# Nanobody mutations against a bacterial ACB domain-containing protein

An isoleucine at the start of a helix marked the centre of the site on this target, a bacterial ACB domain-containing protein, and all three CDR loops of the starting nanobody met around it. Nothing was measured in a laboratory: every structure and effect described here was computed.

Target sequence: MSDLQARFDQAQIDVKGLSERPANMTLLRLYALYKQGAEGDAHGDKPGFTDIVGRYKFEAWEGLKGTLQDEAKQKYIDLVEELKSGATT

Starting nanobody: EVQLLESGGGEVQPGGSLRLSCAASGFTLSDYPMSWYRQAPGKQREWVSTIMDSGEIDYAESVKGRFTISRDNAKNTLYLQMSSLRAEDTAVYYCAKFDLELSLLTGENHFYWGQGTLVTVKP

Here is the predicted structure of the unmutated complex.
């Protein structure tokens, strides 16, 4: 397990322990960075108009197309650390 | 506070037309997905159409080609232009604002709802 992968895994644990719920757009970005880091570019069927929350999530992930998996993992880690320190919401 | 006020319902003959309006206050309408739903007596509330914040639009198959959703951002108002109305279109029509915060929390769609406006298509 690489050092980056271990830090990515730890950030996933840390995000669950945040004292305050992140802002809505931050939650979408966390989801998108997680998916890009774990699975790469968006794939599968985009949800239809009767699943609006699913569309938001899928579109956030699609917005990271072309981001390398390791780059997305690092960005996820950085965002979680900003949330832990209170530097962002 | 989010408020949605539907109007424009009424009685109409088969084949007729109506335009429904939904005046929104407490938020900028174009920042959120907006939907029309309807509920006929004794039936579950049924999706009719959605306009996404991006401007993308879709319709339920049963109304495609007959109904047009639109918005006027200057008036903060959502519209549903209905034409070629049929008896099965008789229902209370509801305007719905997507609730992003609650939907993200639960993983299911949640909406703020208007009071509804009744559309009756005469037999």

Numbering runs sequentially along each chain and follows no antibody scheme. The central isoleucine, target Ile52, lay against binder Pro33, Met52, Phe98, Asn109 and Phe111. On one side, target Phe49 met CDR2 and the binder's framework Trp47. On the other, CDR3 reached across target Val53 and Tyr56 to Arg21, Asn24 and Leu28. Each candidate carried mutations in the binder and was compared with the working design, the best one up to that point.

## Phenylalanine 111 to alanine

Under phenylalanine 111 to alanine, predicted affinity for the target went down sharply. The CDR3 ring had rested on target Ile52, and without it the binder could not be placed with confidence. A methyl group was probably too small to cover that hydrophobic side chain.

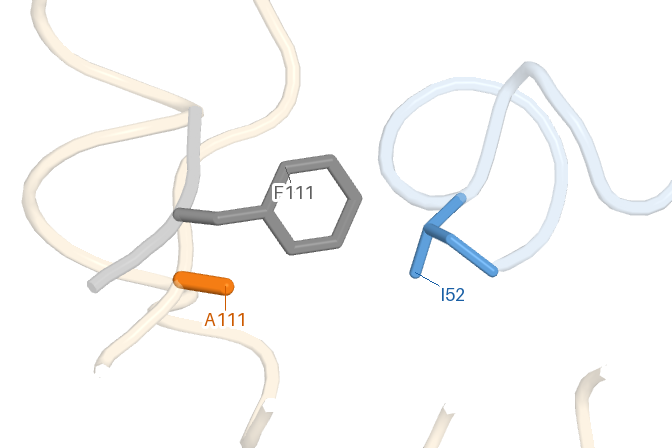
Phenylalanine 111 to alanine beside target Ile52, with the old side chain gray, the new one orange and the target blue. The close-ups each come from a single predicted structure, whose polar contacts are dashed; the text goes by what most predictions agree on, which may be fewer bonds.

## Threonine 50 to alanine and asparagine 109 to aspartate

For threonine 50 to alanine with asparagine 109 to aspartate, binding was expected to rise greatly. In CDR2, Ala50 kept the contact with target Phe49. In CDR3, Asp109 retained hydrogen bonds to the backbone of target Ile52 and Val53 but lost the one to Thr50, while binder Leu104 gained contact with target Val53.

A carboxylate suits the exposed backbone amides at the start of a helix, which may have outweighed repulsion from nearby target Asp51. Neither mutation was tested alone, and both entered the working design.

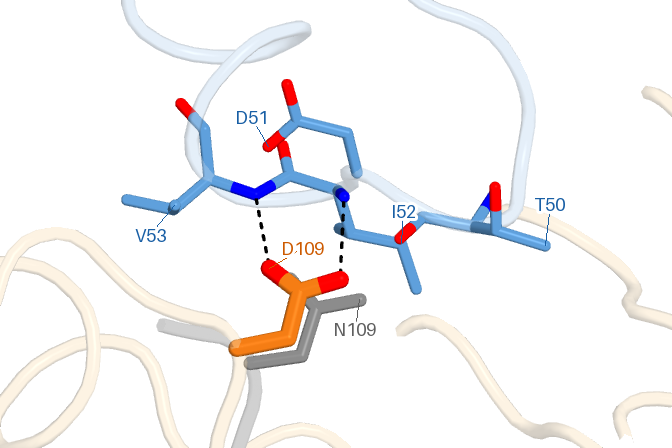
Asparagine 109 to aspartate beside target Thr50, Asp51, Ile52 and Val53.

## Methionine 52 to phenylalanine and aspartate 109 to asparagine

The candidate with methionine 52 to phenylalanine and aspartate 109 to asparagine was predicted to bind far less avidly than the working design. Met52 in CDR2 had touched both target Phe49 and Ile52, and binder Asp109 had held the helix start. No reliable complex emerged to show whether the rigid ring or the lost charge mattered more.

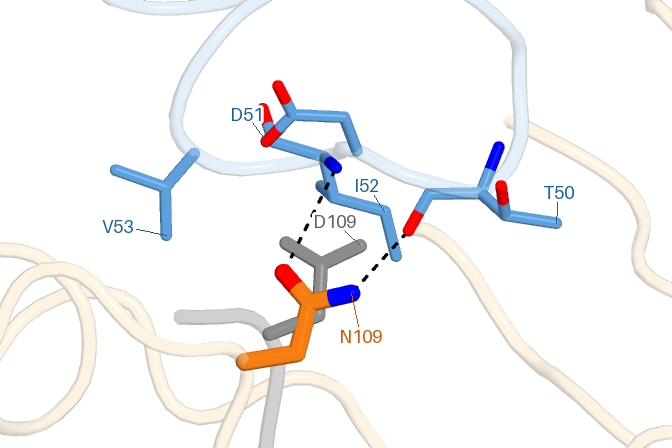
Aspartate 109 to asparagine near target Thr50, Asp51, Ile52 and Val53.

## Aspartate 58 to phenylalanine and aspartate 109 to tyrosine

Combining aspartate 58 to phenylalanine with aspartate 109 to tyrosine cost much of the predicted affinity. Asp58 in CDR2 had lain against target Phe49, and binder Asp109 against the target backbone. Either ring may have been too bulky for its place, but the modelled arrangement was too uncertain to tell.

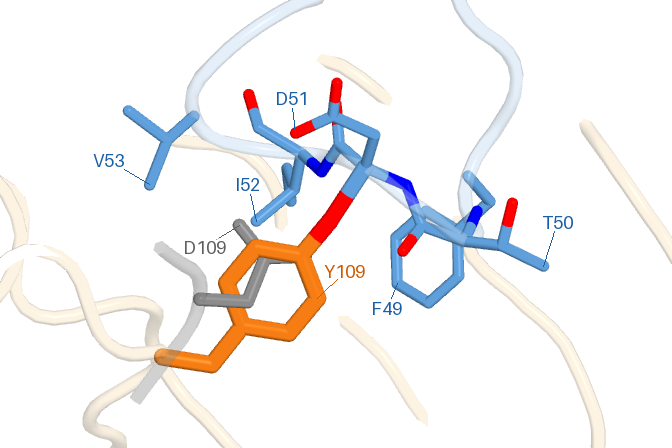
Aspartate 109 to tyrosine with target residues Phe49 through Val53.

## Methionine 52 to phenylalanine and isoleucine 57 to valine

Under methionine 52 to phenylalanine and isoleucine 57 to valine, both in CDR2, computed affinity dropped steeply. Binder Phe52 still met target Phe49 and Ile52 and also reached Arg55, while position 57 only grazed target Phe49 before and after. The contacts did not explain the loss, although flexible methionine may have fitted better than a ring.

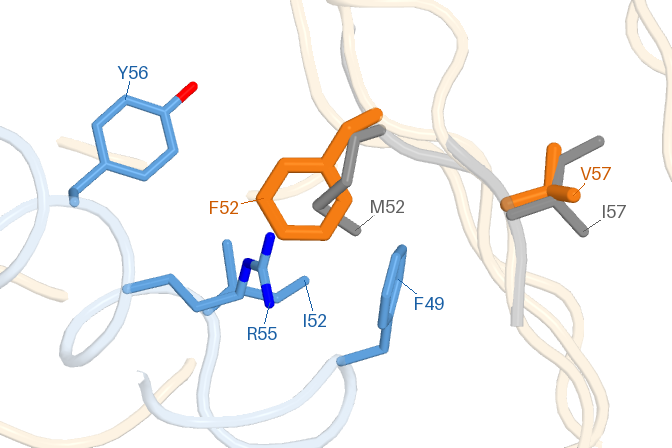
Methionine 52 to phenylalanine and isoleucine 57 to valine with target Phe49, Ile52, Arg55 and Tyr56.

## Phenylalanine 98 to valine and leucine 104 to tyrosine

For phenylalanine 98 to valine with leucine 104 to tyrosine, both in CDR3, binding was expected to fall a long way. Binder Phe98 had spanned target Ile52, Val53 and Tyr56, whereas valine reached only Ile52. Binder Tyr104 kept leucine's contacts with target Asn24, Leu28 and Val53. Lost coverage at position 98 was a plausible cause, though the pairing left that open.

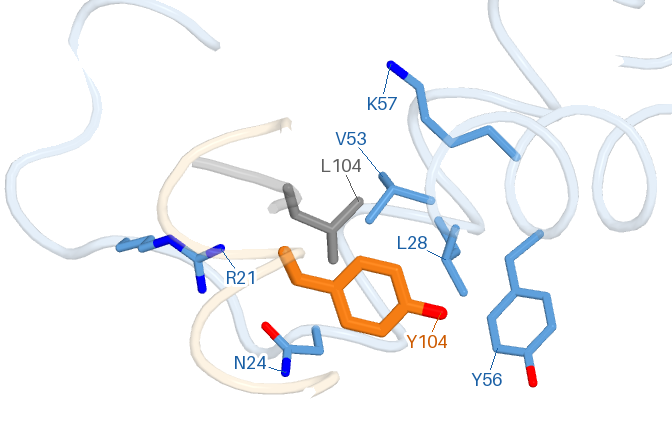
Leucine 104 to tyrosine among target residues including Asn24, Leu28 and Val53.

## Leucine 102 to glutamate

The leucine 102 to glutamate candidate was predicted to bind more avidly than the working design, and replaced it. Neither side chain at this CDR3 position made a lasting contact with the target, so the contacts offered no explanation. A charged residue may simply have suited a solvent-facing spot better than a hydrophobic one.

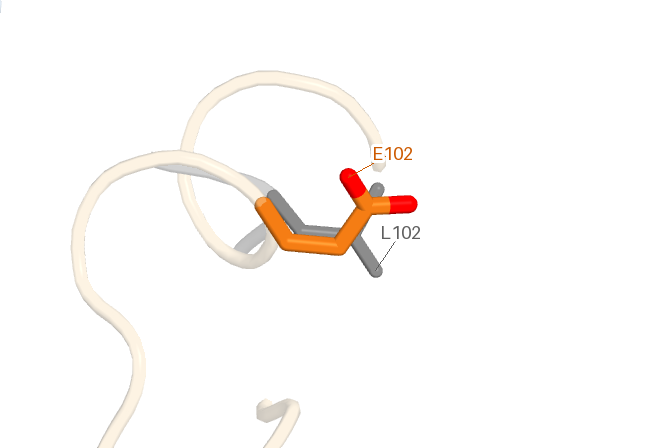
Leucine 102 to glutamate, with no target residue near enough to draw.

## Leucine 105 to aspartate and glutamate 108 to aspartate

With leucine 105 to aspartate and glutamate 108 to aspartate, the binder gained predicted affinity. Binder Leu105 had leaned on target Arg21, and aspartate kept that contact while adding a salt bridge. Binder Glu101 also settled against the arginine, and position 108 still only brushed target Val53. The charge pair was the likeliest reason, though it was not isolated. Both CDR3 mutations were carried forward.

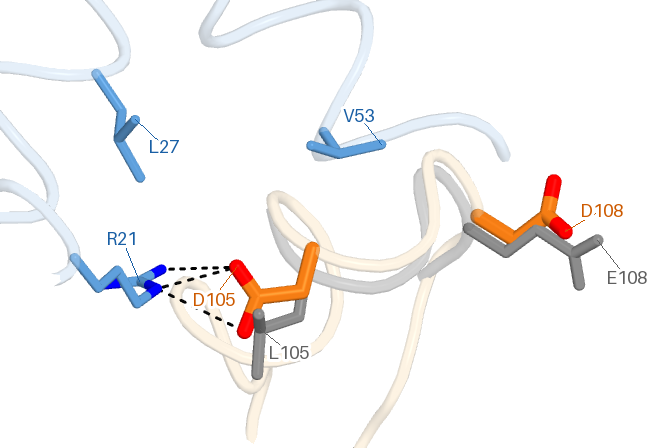
Leucine 105 to aspartate and glutamate 108 to aspartate with target Arg21, Leu27 and Val53.

## Aspartate 58 to tyrosine and glutamate 101 to threonine

Under aspartate 58 to tyrosine and glutamate 101 to threonine, modelled affinity went down heavily. Binder Asp58 had touched target Phe49, and Glu101 in CDR3 had made a backbone hydrogen bond with target Arg21. With both flanks of the interface altered and no dependable structure, the loss could not be assigned to either.

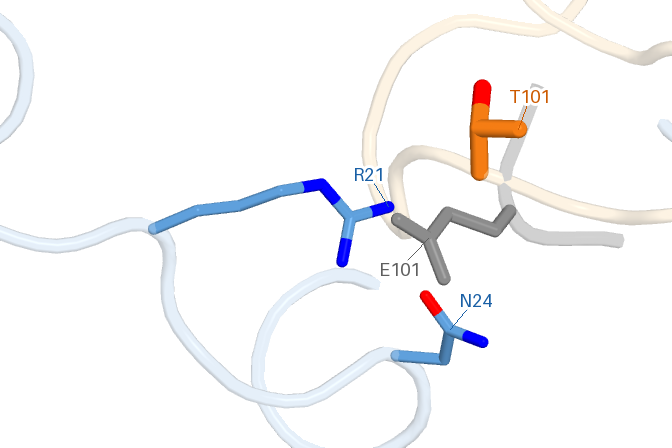
Glutamate 101 to threonine, laid onto the earlier design's pose, with target Arg21 and Asn24.

## Aspartate 109 to glutamine

For aspartate 109 to glutamine, binding was expected to fall sharply. Glutamine removed the like-charge pairing with target Asp51 and hydrogen-bonded to the backbone of target Thr50 and Ile52. However, the bond to target Val53 disappeared, as did binder Leu104's contact with that valine. A short carboxylate apparently suited the helix start better than a longer, neutral amide.

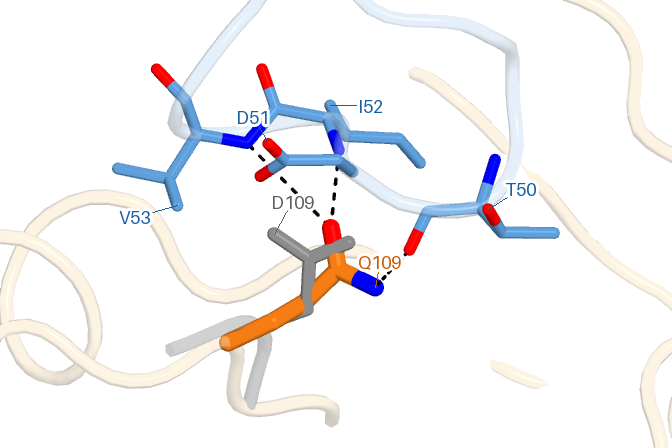
Aspartate 109 to glutamine beside target Thr50, Asp51, Ile52 and Val53.

## Phenylalanine 98 to alanine and aspartate 105 to isoleucine

The candidate with phenylalanine 98 to alanine and aspartate 105 to isoleucine was predicted to bind much less avidly than the working design. It lacked both the ring that had covered target Ile52, Val53 and Tyr56 and the charge that had paired with target Arg21. Either loss might have sufficed, and no trustworthy complex was obtained.

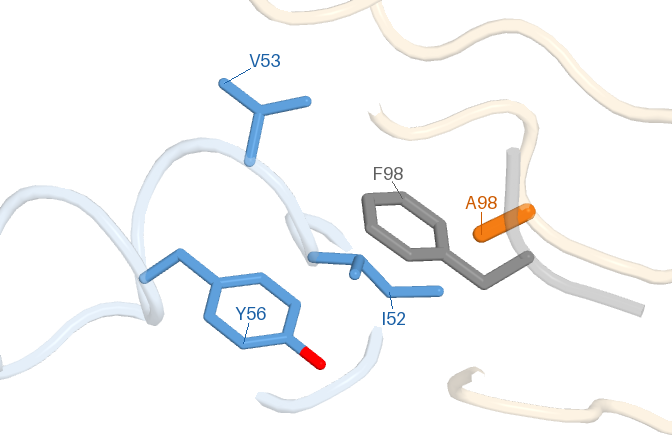
Phenylalanine 98 to alanine with target Ile52, Val53 and Tyr56.

## Aspartate 109 to tyrosine

With aspartate 109 to tyrosine alone, the binder lost much of its predicted affinity. The ring rested on target Val53 and made none of aspartate's backbone hydrogen bonds. The binder shifted, separating its Ala50 from target Phe49 and its Leu100 from target Tyr56. The original arrangement probably had no room for so large a residue.

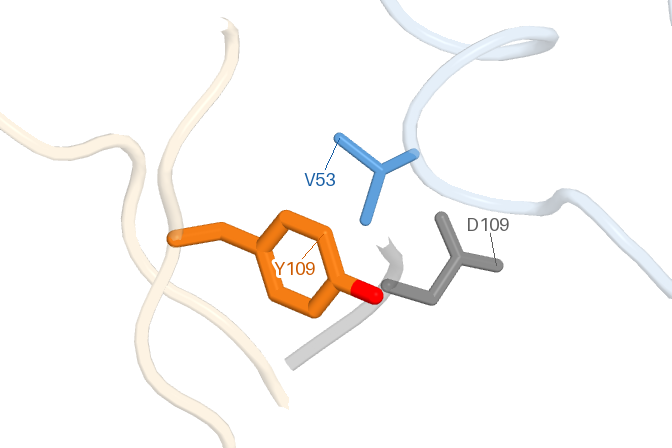
Aspartate 109 to tyrosine near target Val53, with the old binder laid onto the new pose.

## Glutamate 101 to tryptophan and aspartate 105 to glutamate

Under glutamate 101 to tryptophan and aspartate 105 to glutamate, predicted affinity declined steeply. Binder Trp101 lay against target Asn24, and the backbone hydrogen bond with target Arg21 was gone. Binder Glu105, though still acidic, scarcely reached the arginine and formed no salt bridge. Together the mutations seemed to release that edge of the site.

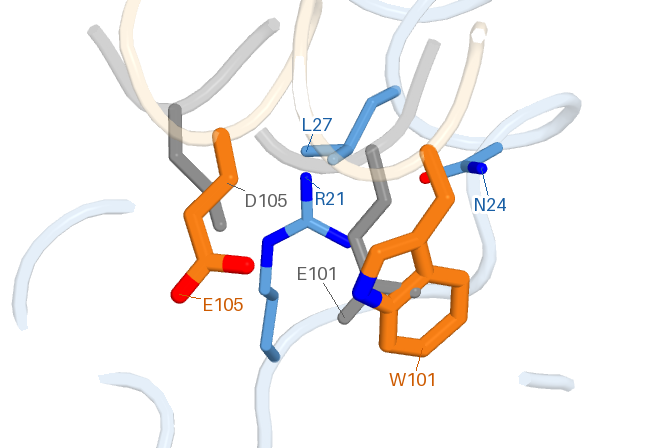
Glutamate 101 to tryptophan and aspartate 105 to glutamate with target Arg21, Asn24 and Leu27.

## Leucine 100 to aspartate

For leucine 100 to aspartate, a large fall in binding was expected. This CDR3 leucine had sat against target Asn24 and Tyr56, whereas aspartate only skimmed Asn24. Binder Glu101 also let go of target Arg21, and binder Ser103 of target Val53. The leucine's nonpolar bulk probably both covered the tyrosine and braced the loop.

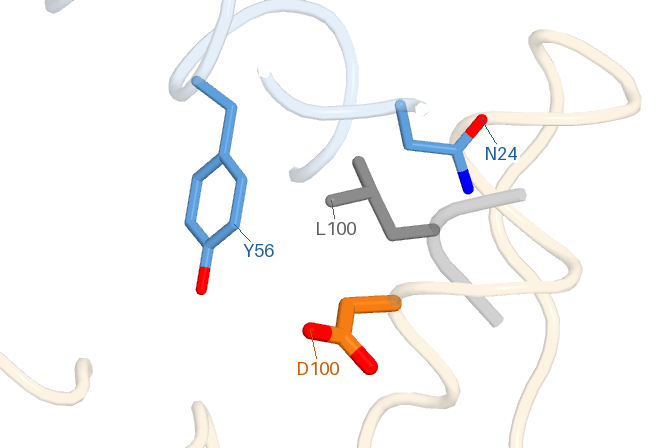
Leucine 100 to aspartate with target Asn24 and Tyr56.

## Serine 35 to isoleucine

The serine 35 to isoleucine candidate was predicted to bind far less avidly than the working design. Serine in CDR1 had hardly reached target Ile52, and isoleucine made full contact. Binder Asp53 gained a hydrogen bond to target Tyr56, while binder Leu104 lost target Val53. These changes did not account for so large a drop, though crowding at the centre was possible.

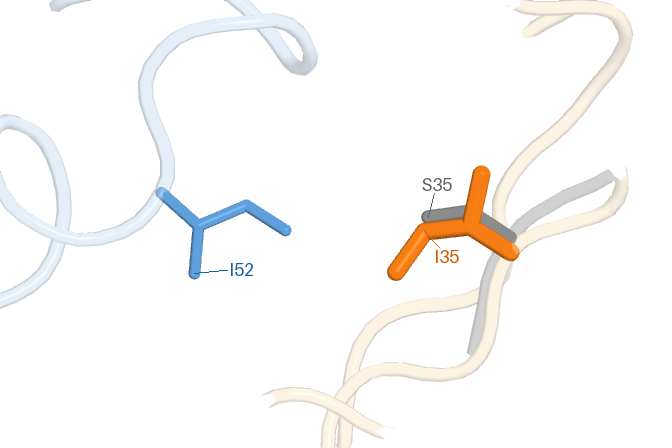
Serine 35 to isoleucine beside target Ile52.

## Aspartate 109 to isoleucine

Changing aspartate 109 to isoleucine cost a great deal of computed affinity and left the binder's placement uncertain. Isoleucine's branched hydrocarbon side chain cannot accept hydrogen bonds, so it presumably could not replace aspartate's hold on the backbone of target Ile52 and Val53.

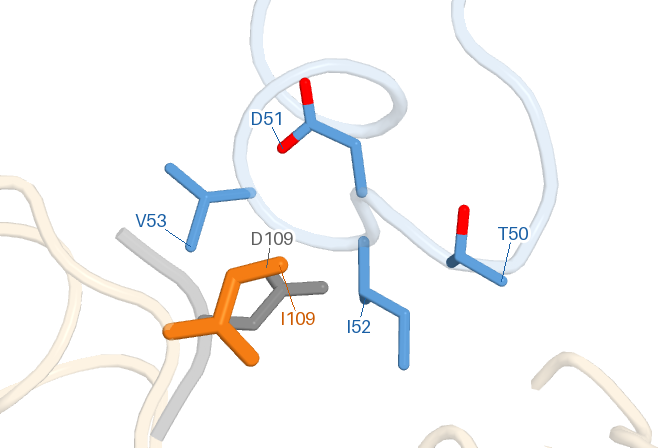
Aspartate 109 to isoleucine near target Thr50, Asp51, Ile52 and Val53.

## Glutamate 101 to serine

Under glutamate 101 to serine, modelled affinity went down sharply. The packing and backbone hydrogen bond with target Arg21 gave way to a glancing contact with target Leu27. The binder moved, its Ser103 leaving target Val53 and its Leu104 leaving target Asn24 and Leu28. The long acidic side chain may have helped keep CDR3 aligned.

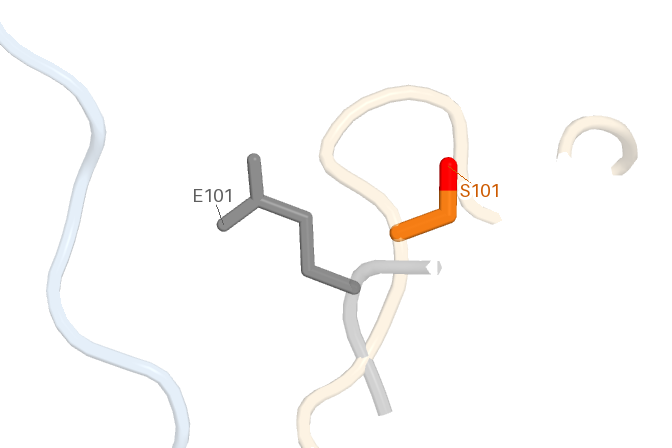
Glutamate 101 to serine, with the old binder laid onto the new pose and no target residue near enough to draw.

## Leucine 104 to tyrosine and glycine 107 to glutamate

For leucine 104 to tyrosine with glycine 107 to glutamate, both in CDR3, binding was expected to fall greatly. Leucine had nestled among target Asn24, Leu27, Leu28 and Val53, but tyrosine met target Tyr31 instead as the binder shifted. Binder Glu107 lost glycine's faint touch on target Val53. Added bulk or reduced loop flexibility could have been responsible.

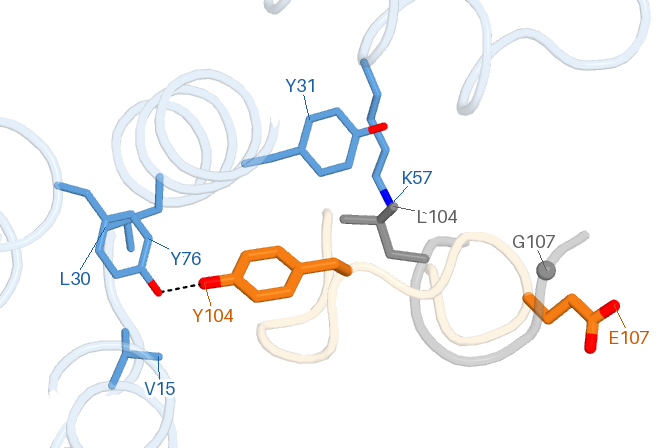
Leucine 104 to tyrosine and glycine 107 to glutamate near target Leu30, Tyr31 and Lys57, with the old binder laid onto the new pose.

## The resulting design and what the predictions favored

The best design overall combined threonine 50 to alanine, leucine 102 to glutamate, leucine 105 to aspartate, glutamate 108 to aspartate and asparagine 109 to aspartate. It was predicted to bind far better than the starting nanobody, and its interface was modelled with confidence.

Final sequence: EVQLLESGGGEVQPGGSLRLSCAASGFTLSDYPMSWYRQAPGKQREWVSAIMDSGEIDYAESVKGRFTISRDNAKNTLYLQMSSLRAEDTAVYYCAKFDLEESLDTGDDHFYWGQGTLVTVKP

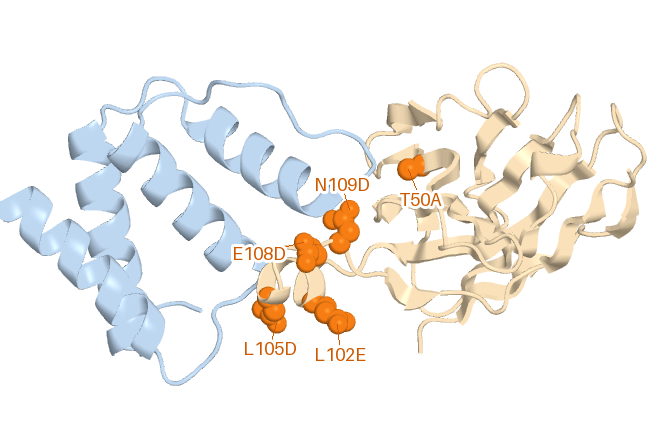
The whole final complex, with the target pale blue, the binder pale orange and the side chains that differ from the start as orange spheres.

The predictions favored a closely fitted hydrophobic centre. Binder Phe98 and Phe111 supplied rings against target Ile52, joined by binder Pro33 and the flexible Met52. Leucines at binder positions 100 and 104 bridged from target Tyr56 and Val53 to the helix bearing Asn24, while binder Trp47, Ala50, Glu56 and Asp58 surrounded target Phe49.

Around that centre, they favored precisely placed acids. Binder position 109 did best with a short aspartate on the backbone of target Ile52 and Val53, despite neighboring target Asp51. Binder Glu101 and Asp105 held target Arg21, binder Glu56 paired with target Arg55, and glutamate was preferred to leucine at binder position 102 without any steady contact.

The clearest things to avoid in the binder, each predicted to be costly alone, were glutamine, isoleucine or tyrosine at 109, alanine at 111, aspartate at 100, serine at 101 and isoleucine at 35. New aromatic rings at 52, 58 or 104 and smaller residues at 98 also fared badly, though only paired mutations tested them. On this target, the predictions favored preserving the central packing and the polar anchors over adding bulk.